Q: What is the target, and where does the binder sit on it? These are the sequences.

Target: MTNIANTPKPPYYAVVFSSTRSDVDEGYSEVATQMVALAAQQPGFLGIESARENIGITVSYWSDINAIKQWKANSEHMLAQQHGRTKWYSDFKVRIAKVERDYGTL

Starting nanobody: EVQLVESGGGLVQPGGSLTLSCAASGFTSNFLLMAWYRQAPGKKRELVAGIINNGRKAYMDSVKGRFTISRDNAKNSVYLQMNSLRAEDTAVYYCAALTNAGSGKLYWGQGTLVTVSS

The predicted pose of the binder on its target:
């Protein structure tokens, strides 16, 4: 069961990662878990949401662009240490967006 | 507010076993991540094992095959089964949790000391 992130009042930023899985699953559970733990300790992290059926979508929320740049650098460093075990996705796209307004029950 | 309370630490001989428990209380129902970290004297705190909300797990390399993380959602608890303990496992072990109710911040427990010594 996934929870909706309780982000602060806009503006803030969203990093949207959309992907389809390949047949390769080795190491994925470990890296996915480590990525959540790494993000949770990064300055500027505001929350994360994810869901997957055929397409997977993960959205992380960040206070500013510099936080996103640091996250990208730290995540790429961690992925480089996986000795080439990063072929989990057949396709993916990352979108970085500024959230100007939000509304809802949260 | 969310509170995390660790228990189960103690003194054990090399090769022995311990089970650490972490009970969460407060008004949050679901955690995105529950994890165990440890900090040995003079070292930085490091991730030992984690479990995310879809059940996927991670372990640091030095504990793979010896430690097992598990979660009981009904009790808002996470456990670390530690087998084949070694002297280098000596550290204060901390429970940590990430919840969407916490504005993206990790909550931390107070820590429980594990000493592996003859």
């Amino acid at each position: 069961m996934t929870n909706i992130a309780n982000t602060p009042k806009p503006p803030y930023y969203a990093v949207v990662f959309s992907s389809t899985r390949s047949d390769v699953d080795e190491g994925y559970s470990e890296v996915a878990t480590q990525m959540v733990a790494l993000a949770a300790q990064q300055p500027g992290f505001l929350g994360i949401e994810s869901a997957r059926e055929n397409i997977g979508i993960t959205v992380s929320y960040w206070s500013d662009i510099n936080a996103i740049k640091q996250w990208k650098a730290n995540s790429e460093h961690m992925l480089a240490q996986q000795h080439g075990r990063t072929k989990w996705y057949s396709d993916f796209k990352v979108r970085i967006a500024k959230v100007e307004r939000d509304y809802g029950t949260l | 507010e969310v509170q995390l309370v660790e228990s189960g630490g103690g003194l054990v001989q090399p090769g022995g076993s311990l089970t650490l428990s972490c009970a969460a209380s407060g008004f949050t129902s679901n955690f995105l991540l529950m994890a165990w970290y440890r900090q040995a004297p003079g070292k930085k705190r490091e991730l030992v094992a984690g479990i995310i909300n879809n059940g996927r797990k991670a372990y640091m390399d030095s504990v793979k095959g010896r430690f097992t993380i598990s979660r009981d959602n009904a009790k808002n608890s996470v456990y670390l089964q530690m087998n084949s303990l070694r002297a280098e496992d000596t550290a204060v072990y901390y429970c940590a949790a990430l919840t969407n109710a916490g504005s993206g911040k990790l909550y931390w427990g107070q820590g429980t000391l594990v000493t592996v010594s003859s």

A: The target is an ABM domain-containing protein. Its site comprises a helical face from Tyr28 to Gln41, the loop and strand from Phe45 to Ile48, and the N-terminal loop. Numbering is sequential along each chain, with no antibody scheme. Every structure and effect on binding here is computed, not measured.

Q: Call the best design at each point the parent. What does changing its lysine 57 to histidine do?

A: The substitution is predicted to be harmless, but brings no gain and is not kept. Lys57, in CDR2, only grazes target Ser29, Glu30 and Thr33. His57 makes a backbone hydrogen bond to Thr33, which apparently adds little.

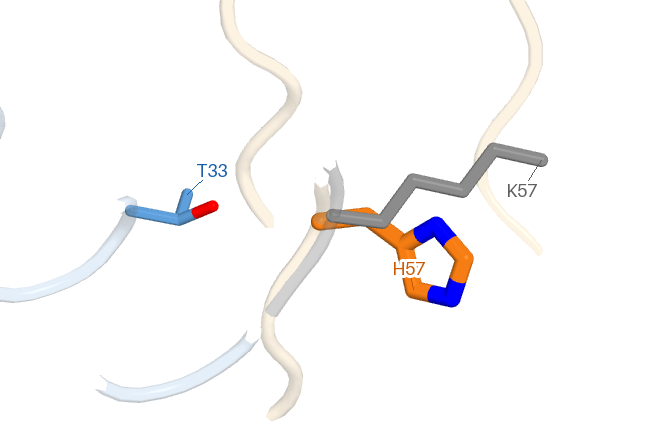
Lysine 57 to histidine beside target Thr33, with the old side chain gray, the new one orange and the target blue. Only one of the repeated predictions is pictured each time, with dashes for its possible hydrogen bonds; the text counts only contacts that most of the models share.

Q: What about lysine 57 to phenylalanine with glycine 104 to arginine?

A: The modelled interface deteriorates sharply. Gly104, in CDR3, lightly brushes target Ala40, Phe45, Leu46 and Gly47, and the variant cannot be placed reliably. Arginine may be too bulky beside that strand, but either substitution could be responsible.

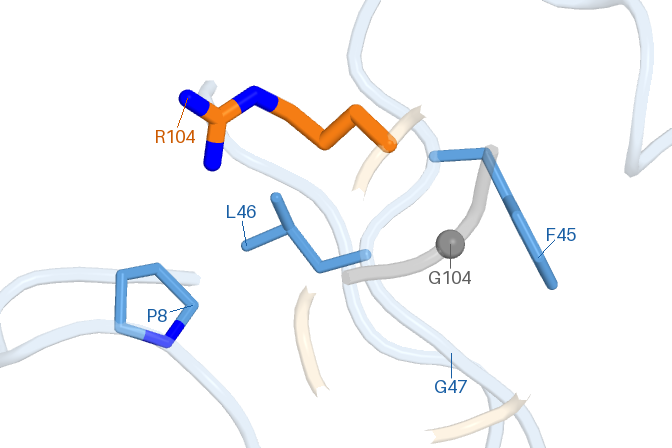
Glycine 104 to arginine, with target Pro8, Phe45, Leu46 and Gly47.

Q: And isoleucine 51 to leucine?

A: Predicted affinity falls. Ile51, in CDR2, has only marginal contact with target Thr33, and the variant's binding geometry is uncertain. The contacts do not explain this loss.

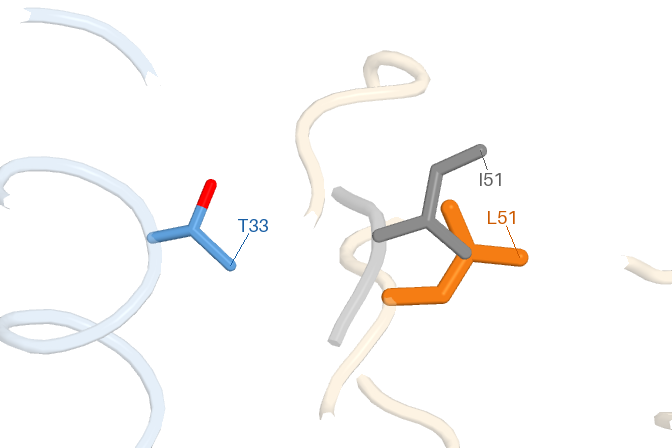
Isoleucine 51 to leucine near target Thr33.

Q: How does phenylalanine 31 to leucine fare?

A: The modelled interaction is about as strong, so the parent stays. Neither side chain at this CDR1 position touches the target consistently. Elsewhere, binder Asn100 gains a hydrogen bond to the backbone of target Ile48, and binder Arg56 is no longer near target Arg21, without net benefit.

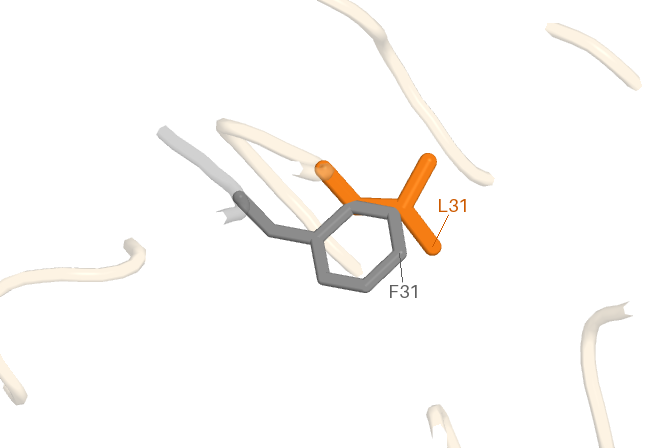
Phenylalanine 31 to leucine, with no target residue close enough to draw.

Q: What happens with asparagine 100 to isoleucine?

A: It is computed to be strongly unfavorable. Asn100, in CDR3, rests against target Asn3 and hydrogen bonds to the backbone of Ile4, whereas the variant has no dependable placement. Isoleucine's side chain cannot form that bond, which suggests the target's N-terminal loop needs a polar partner.

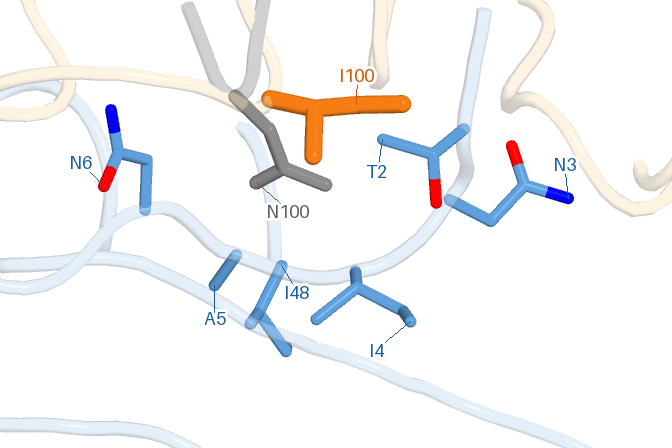
Asparagine 100 to isoleucine, with target Thr2 through Asn6 and Ile48.

Q: And lysine 57 to leucine?

A: The modelled interaction gets weaker. Lysine's light contacts with the target helix give way to an uncertain arrangement. Since histidine is tolerated, this position may prefer a polar side chain.

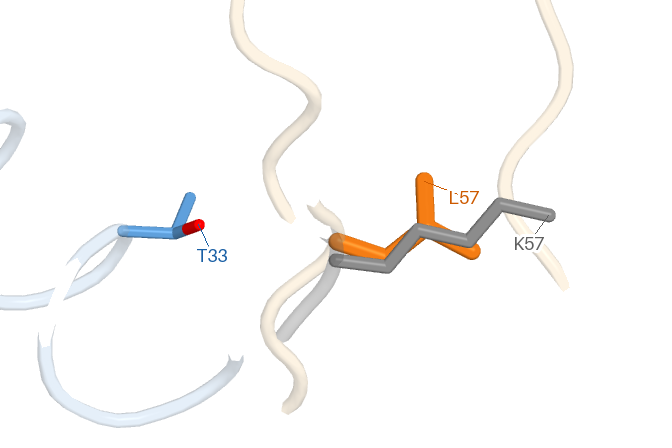
Lysine 57 to leucine beside target Thr33.

Q: What does arginine 56 to threonine do?

A: It is predicted to be harmful. Arg56, in CDR2, lies against target Tyr28 and Ser29, hydrogen bonds to Ser29 and makes a backbone hydrogen bond to Thr33. Threonine keeps only the packing against Ser29. It removes a positive charge near target Arg21, but the lost reach probably outweighs that relief.

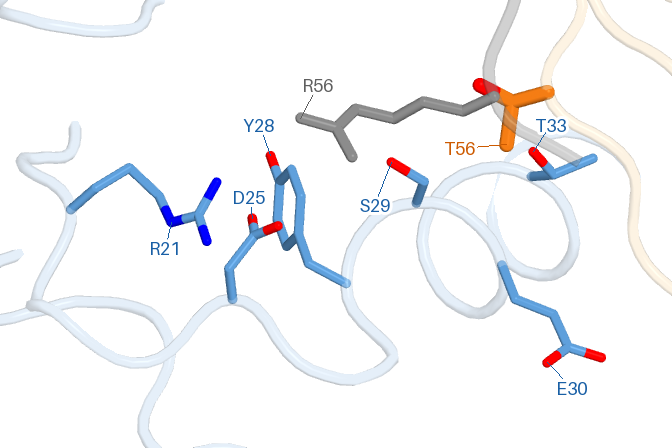
Arginine 56 to threonine, with target Arg21, Asp25, Tyr28, Ser29, Glu30 and Thr33.

Q: What about arginine 56 to tyrosine with alanine 58 to glutamine?

A: The modelled interface improves, and this variant becomes the parent. Tyr56 retains the packing against target Tyr28 and Ser29 and the backbone bond to Thr33. It adds contact with Ala32, gives up the Ser29 hydrogen bond and puts no charge near Arg21. A broad, neutral ring plausibly suits this patch. Binder Gln58 meets target Glu30, Thr33 and Gln34, as alanine does. This variant alone cannot assign credit to either substitution.

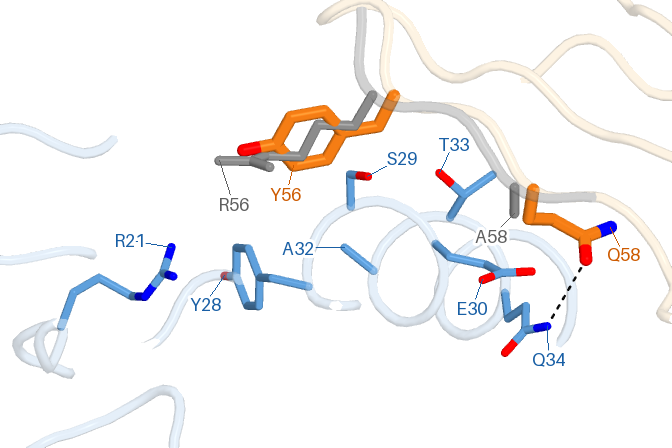
Arginine 56 to tyrosine and alanine 58 to glutamine, with target Arg21, Tyr28, Ser29, Glu30, Ala32, Thr33 and Gln34.

Q: How does glycine 102 to proline turn out?

A: Predicted affinity falls steeply. Gly102 has no persistent target contact, yet with proline the binder cannot be positioned with confidence. Proline restricts the backbone, so it may prevent a CDR3 shape that glycine allows.

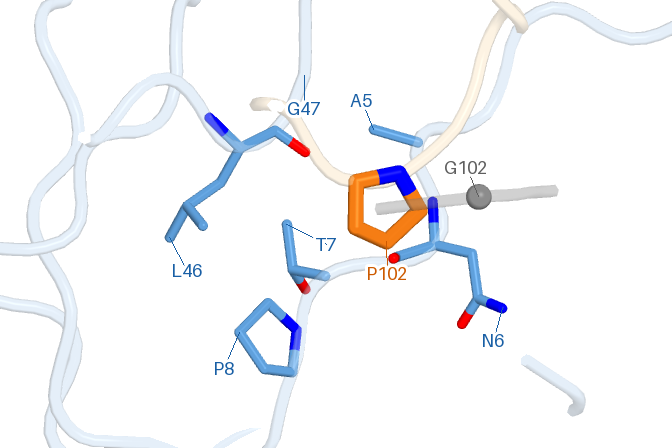
Glycine 102 to proline, overlaid on the parent's pose, with target Ala5 through Pro8, Leu46 and Gly47.

Q: And asparagine 100 to isoleucine with serine 103 to tryptophan?

A: The pair is predicted to be very harmful. In the parent, Asn100 touches target Asn3 and Ile4 and pairs backbone to backbone with Asn6, while binder Ser103 also hydrogen bonds to the Asn6 backbone. The variant yields no trustworthy arrangement. Ile100 is already damaging alone, so tryptophan's share is unknown.

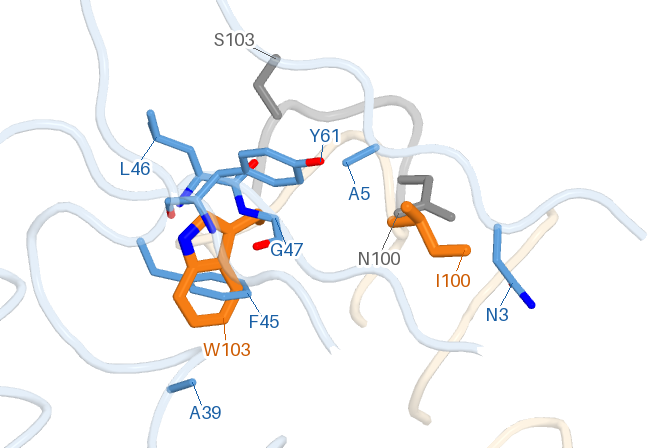
Asparagine 100 to isoleucine and serine 103 to tryptophan, overlaid on the parent's pose, with target residues including Asn3, Ala5, Phe45 and Leu46.

Q: What comes of isoleucine 52 to glutamine?

A: Predicted affinity rises, and Gln52 is carried forward. Ile52, in CDR2, sits against target Thr33 and Val36. Glutamine stays against Thr33 and hydrogen bonds to it, while binder Leu33 picks up the Val36 contact. Binder Tyr56 loses its backbone bond to Thr33, so the amide may simply be a better partner for that threonine.

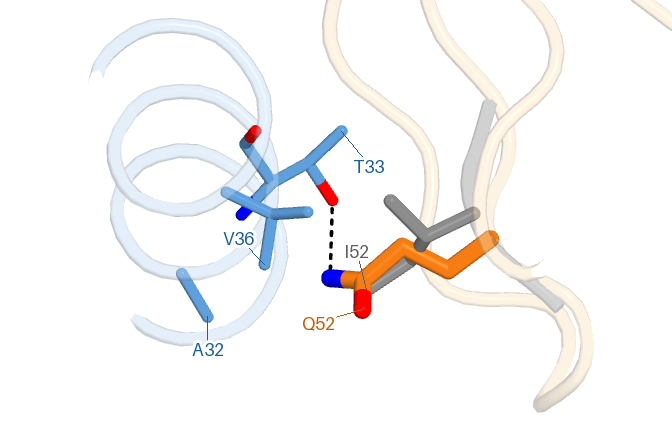
Isoleucine 52 to glutamine, with target Ala32, Thr33 and Val36.

Q: What about tyrosine 56 to leucine?

A: The modelled interaction gets much weaker. Tyrosine spans target Tyr28, Ser29 and Ala32, but leucine reaches only Ser29. Threonine shows the same pattern, suggesting that this position needs enough length to reach Tyr28.

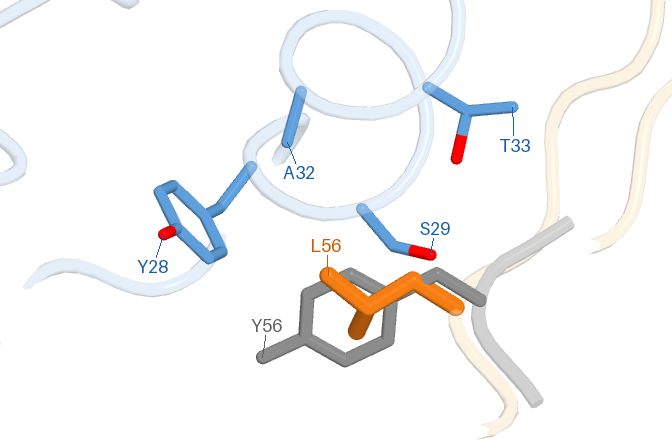
Tyrosine 56 to leucine, with target Tyr28, Ser29, Ala32 and Thr33.

Q: And leucine 106 to isoleucine?

A: It is computed to be unfavorable. Leu106, in CDR3, nestles against target Ala40 and Gln41, which isoleucine only skims. The two are equal in size, so branching nearer the backbone probably spoils the fit.

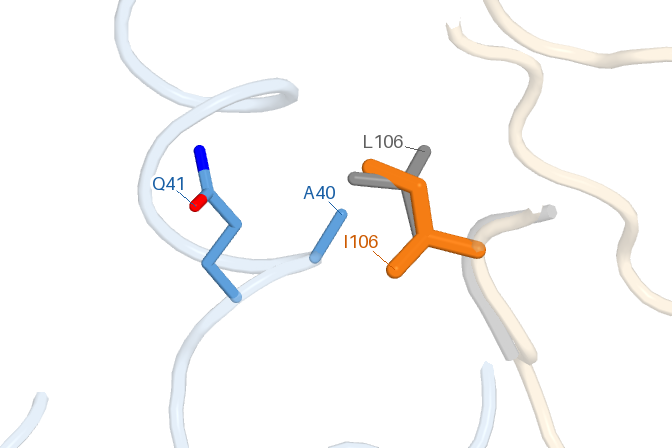
Leucine 106 to isoleucine beside target Ala40 and Gln41.

Q: What does glutamine 58 to alanine do?

A: The modelled interaction gets stronger, making this variant the parent. Restoring the original CDR2 alanine keeps contact with target Glu30 and Thr33 and drops Gln34. A small side chain may sit more easily against the helix. This also suggests that Tyr56 drives the earlier paired gain, although Gln52 is now present too.

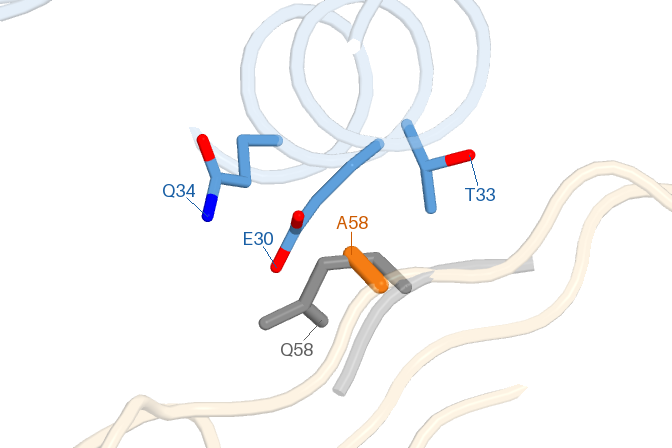
Glutamine 58 to alanine, with target Glu30, Thr33 and Gln34.

Q: How about leucine 98 to valine with asparagine 100 to arginine?

A: The modelled interface deteriorates greatly. In CDR3, the shorter Val98 keeps leucine's contact with target Ala40 but loses Phe45. Arg100 retains the backbone pairing with target Asn6, but lacks asparagine's hydrogen bonds to the Asn3 and Ile48 backbones. Binder Leu106 also loses target Ala40, while binder Tyr56 regains its backbone bond to target Thr33. Lost packing and lost bonds may both matter, and the substitutions cannot be separated.

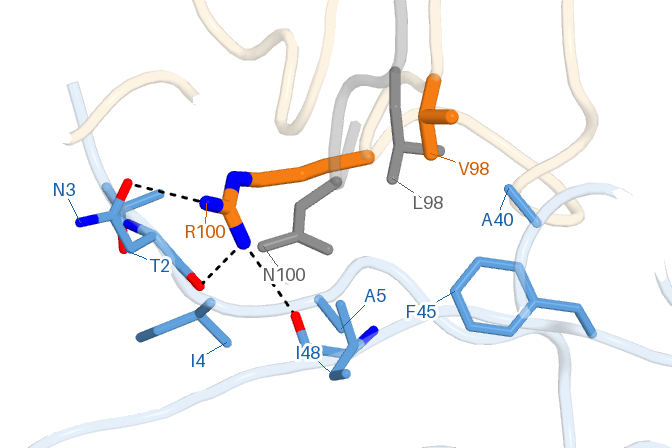
Leucine 98 to valine and asparagine 100 to arginine, with target Thr2 through Ala5, Ala40, Phe45 and Ile48.

Q: And lysine 57 to threonine?

A: Predicted affinity is essentially unchanged, and the parent stays. Like lysine, threonine just brushes target Ser29, Glu30 and Thr33, consistent with tolerance for polar residues here. Binder Leu98 loses contact with target Phe45, so that contact alone may not be decisive.

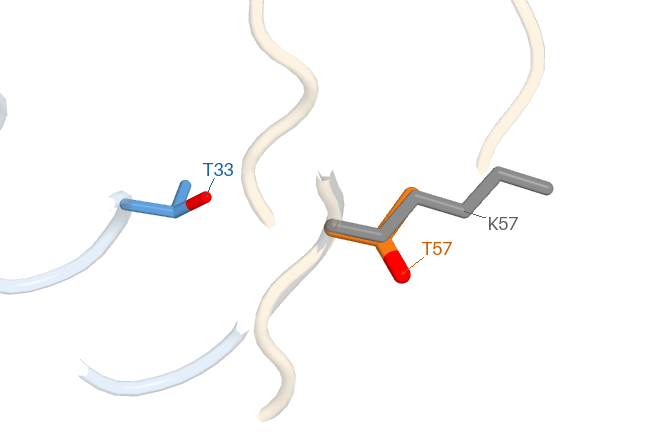
Lysine 57 to threonine near target Thr33.

Q: Which design is best overall?

A: It carries isoleucine 52 to glutamine and arginine 56 to tyrosine. Its interface is confidently modelled and computed to be far more favorable than the starting one.

Its sequence is: EVQLVESGGGLVQPGGSLTLSCAASGFTSNFLLMAWYRQAPGKKRELVAGIQNNGYKAYMDSVKGRFTISRDNAKNSVYLQMNSLRAEDTAVYYCAALTNAGSGKLYWGQGTLVTVSS

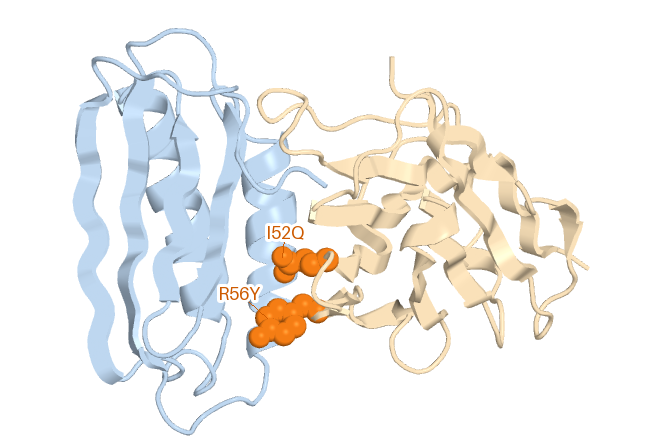
The whole final complex, with the target pale blue, the binder pale orange and side chains that differ from the start as orange spheres.

Q: What does this target want from a binder?

A: Along the helix, the predictions favor a long aromatic side chain at binder position 56 to cover target Tyr28, Ser29 and Ala32, an amide at 52 to bond with Thr33, and a small residue at 58. The binder's framework adds a salt bridge from Lys64 to target Glu30 and a hydrogen bond from Tyr37 to target Gln41, though neither position is varied.

Binder leucines supply hydrophobic packing: position 33 against target Val36 and Ala37, 98 against Ala40 and Phe45, and 106 against Ala40 and Gln41. At the N-terminal loop and strand, the predictions favor compact partners for the target's backbone. Binder Asn100 bonds to target Asn3, Asn6 and Ile48, binder Ser103 to target Asn6, and binder Gly104 to target Leu46.

In the binder, the predictions argue against shorter side chains at 56, isoleucine at 100, proline at 102 and leucine at 57, where polar residues are tolerated. Even exchanging leucine and isoleucine at 51 or 106 is computed to be unfavorable. Bulky residues at 103 and 104 and arginine at 100 are suspect too, though they appear only in paired substitutions.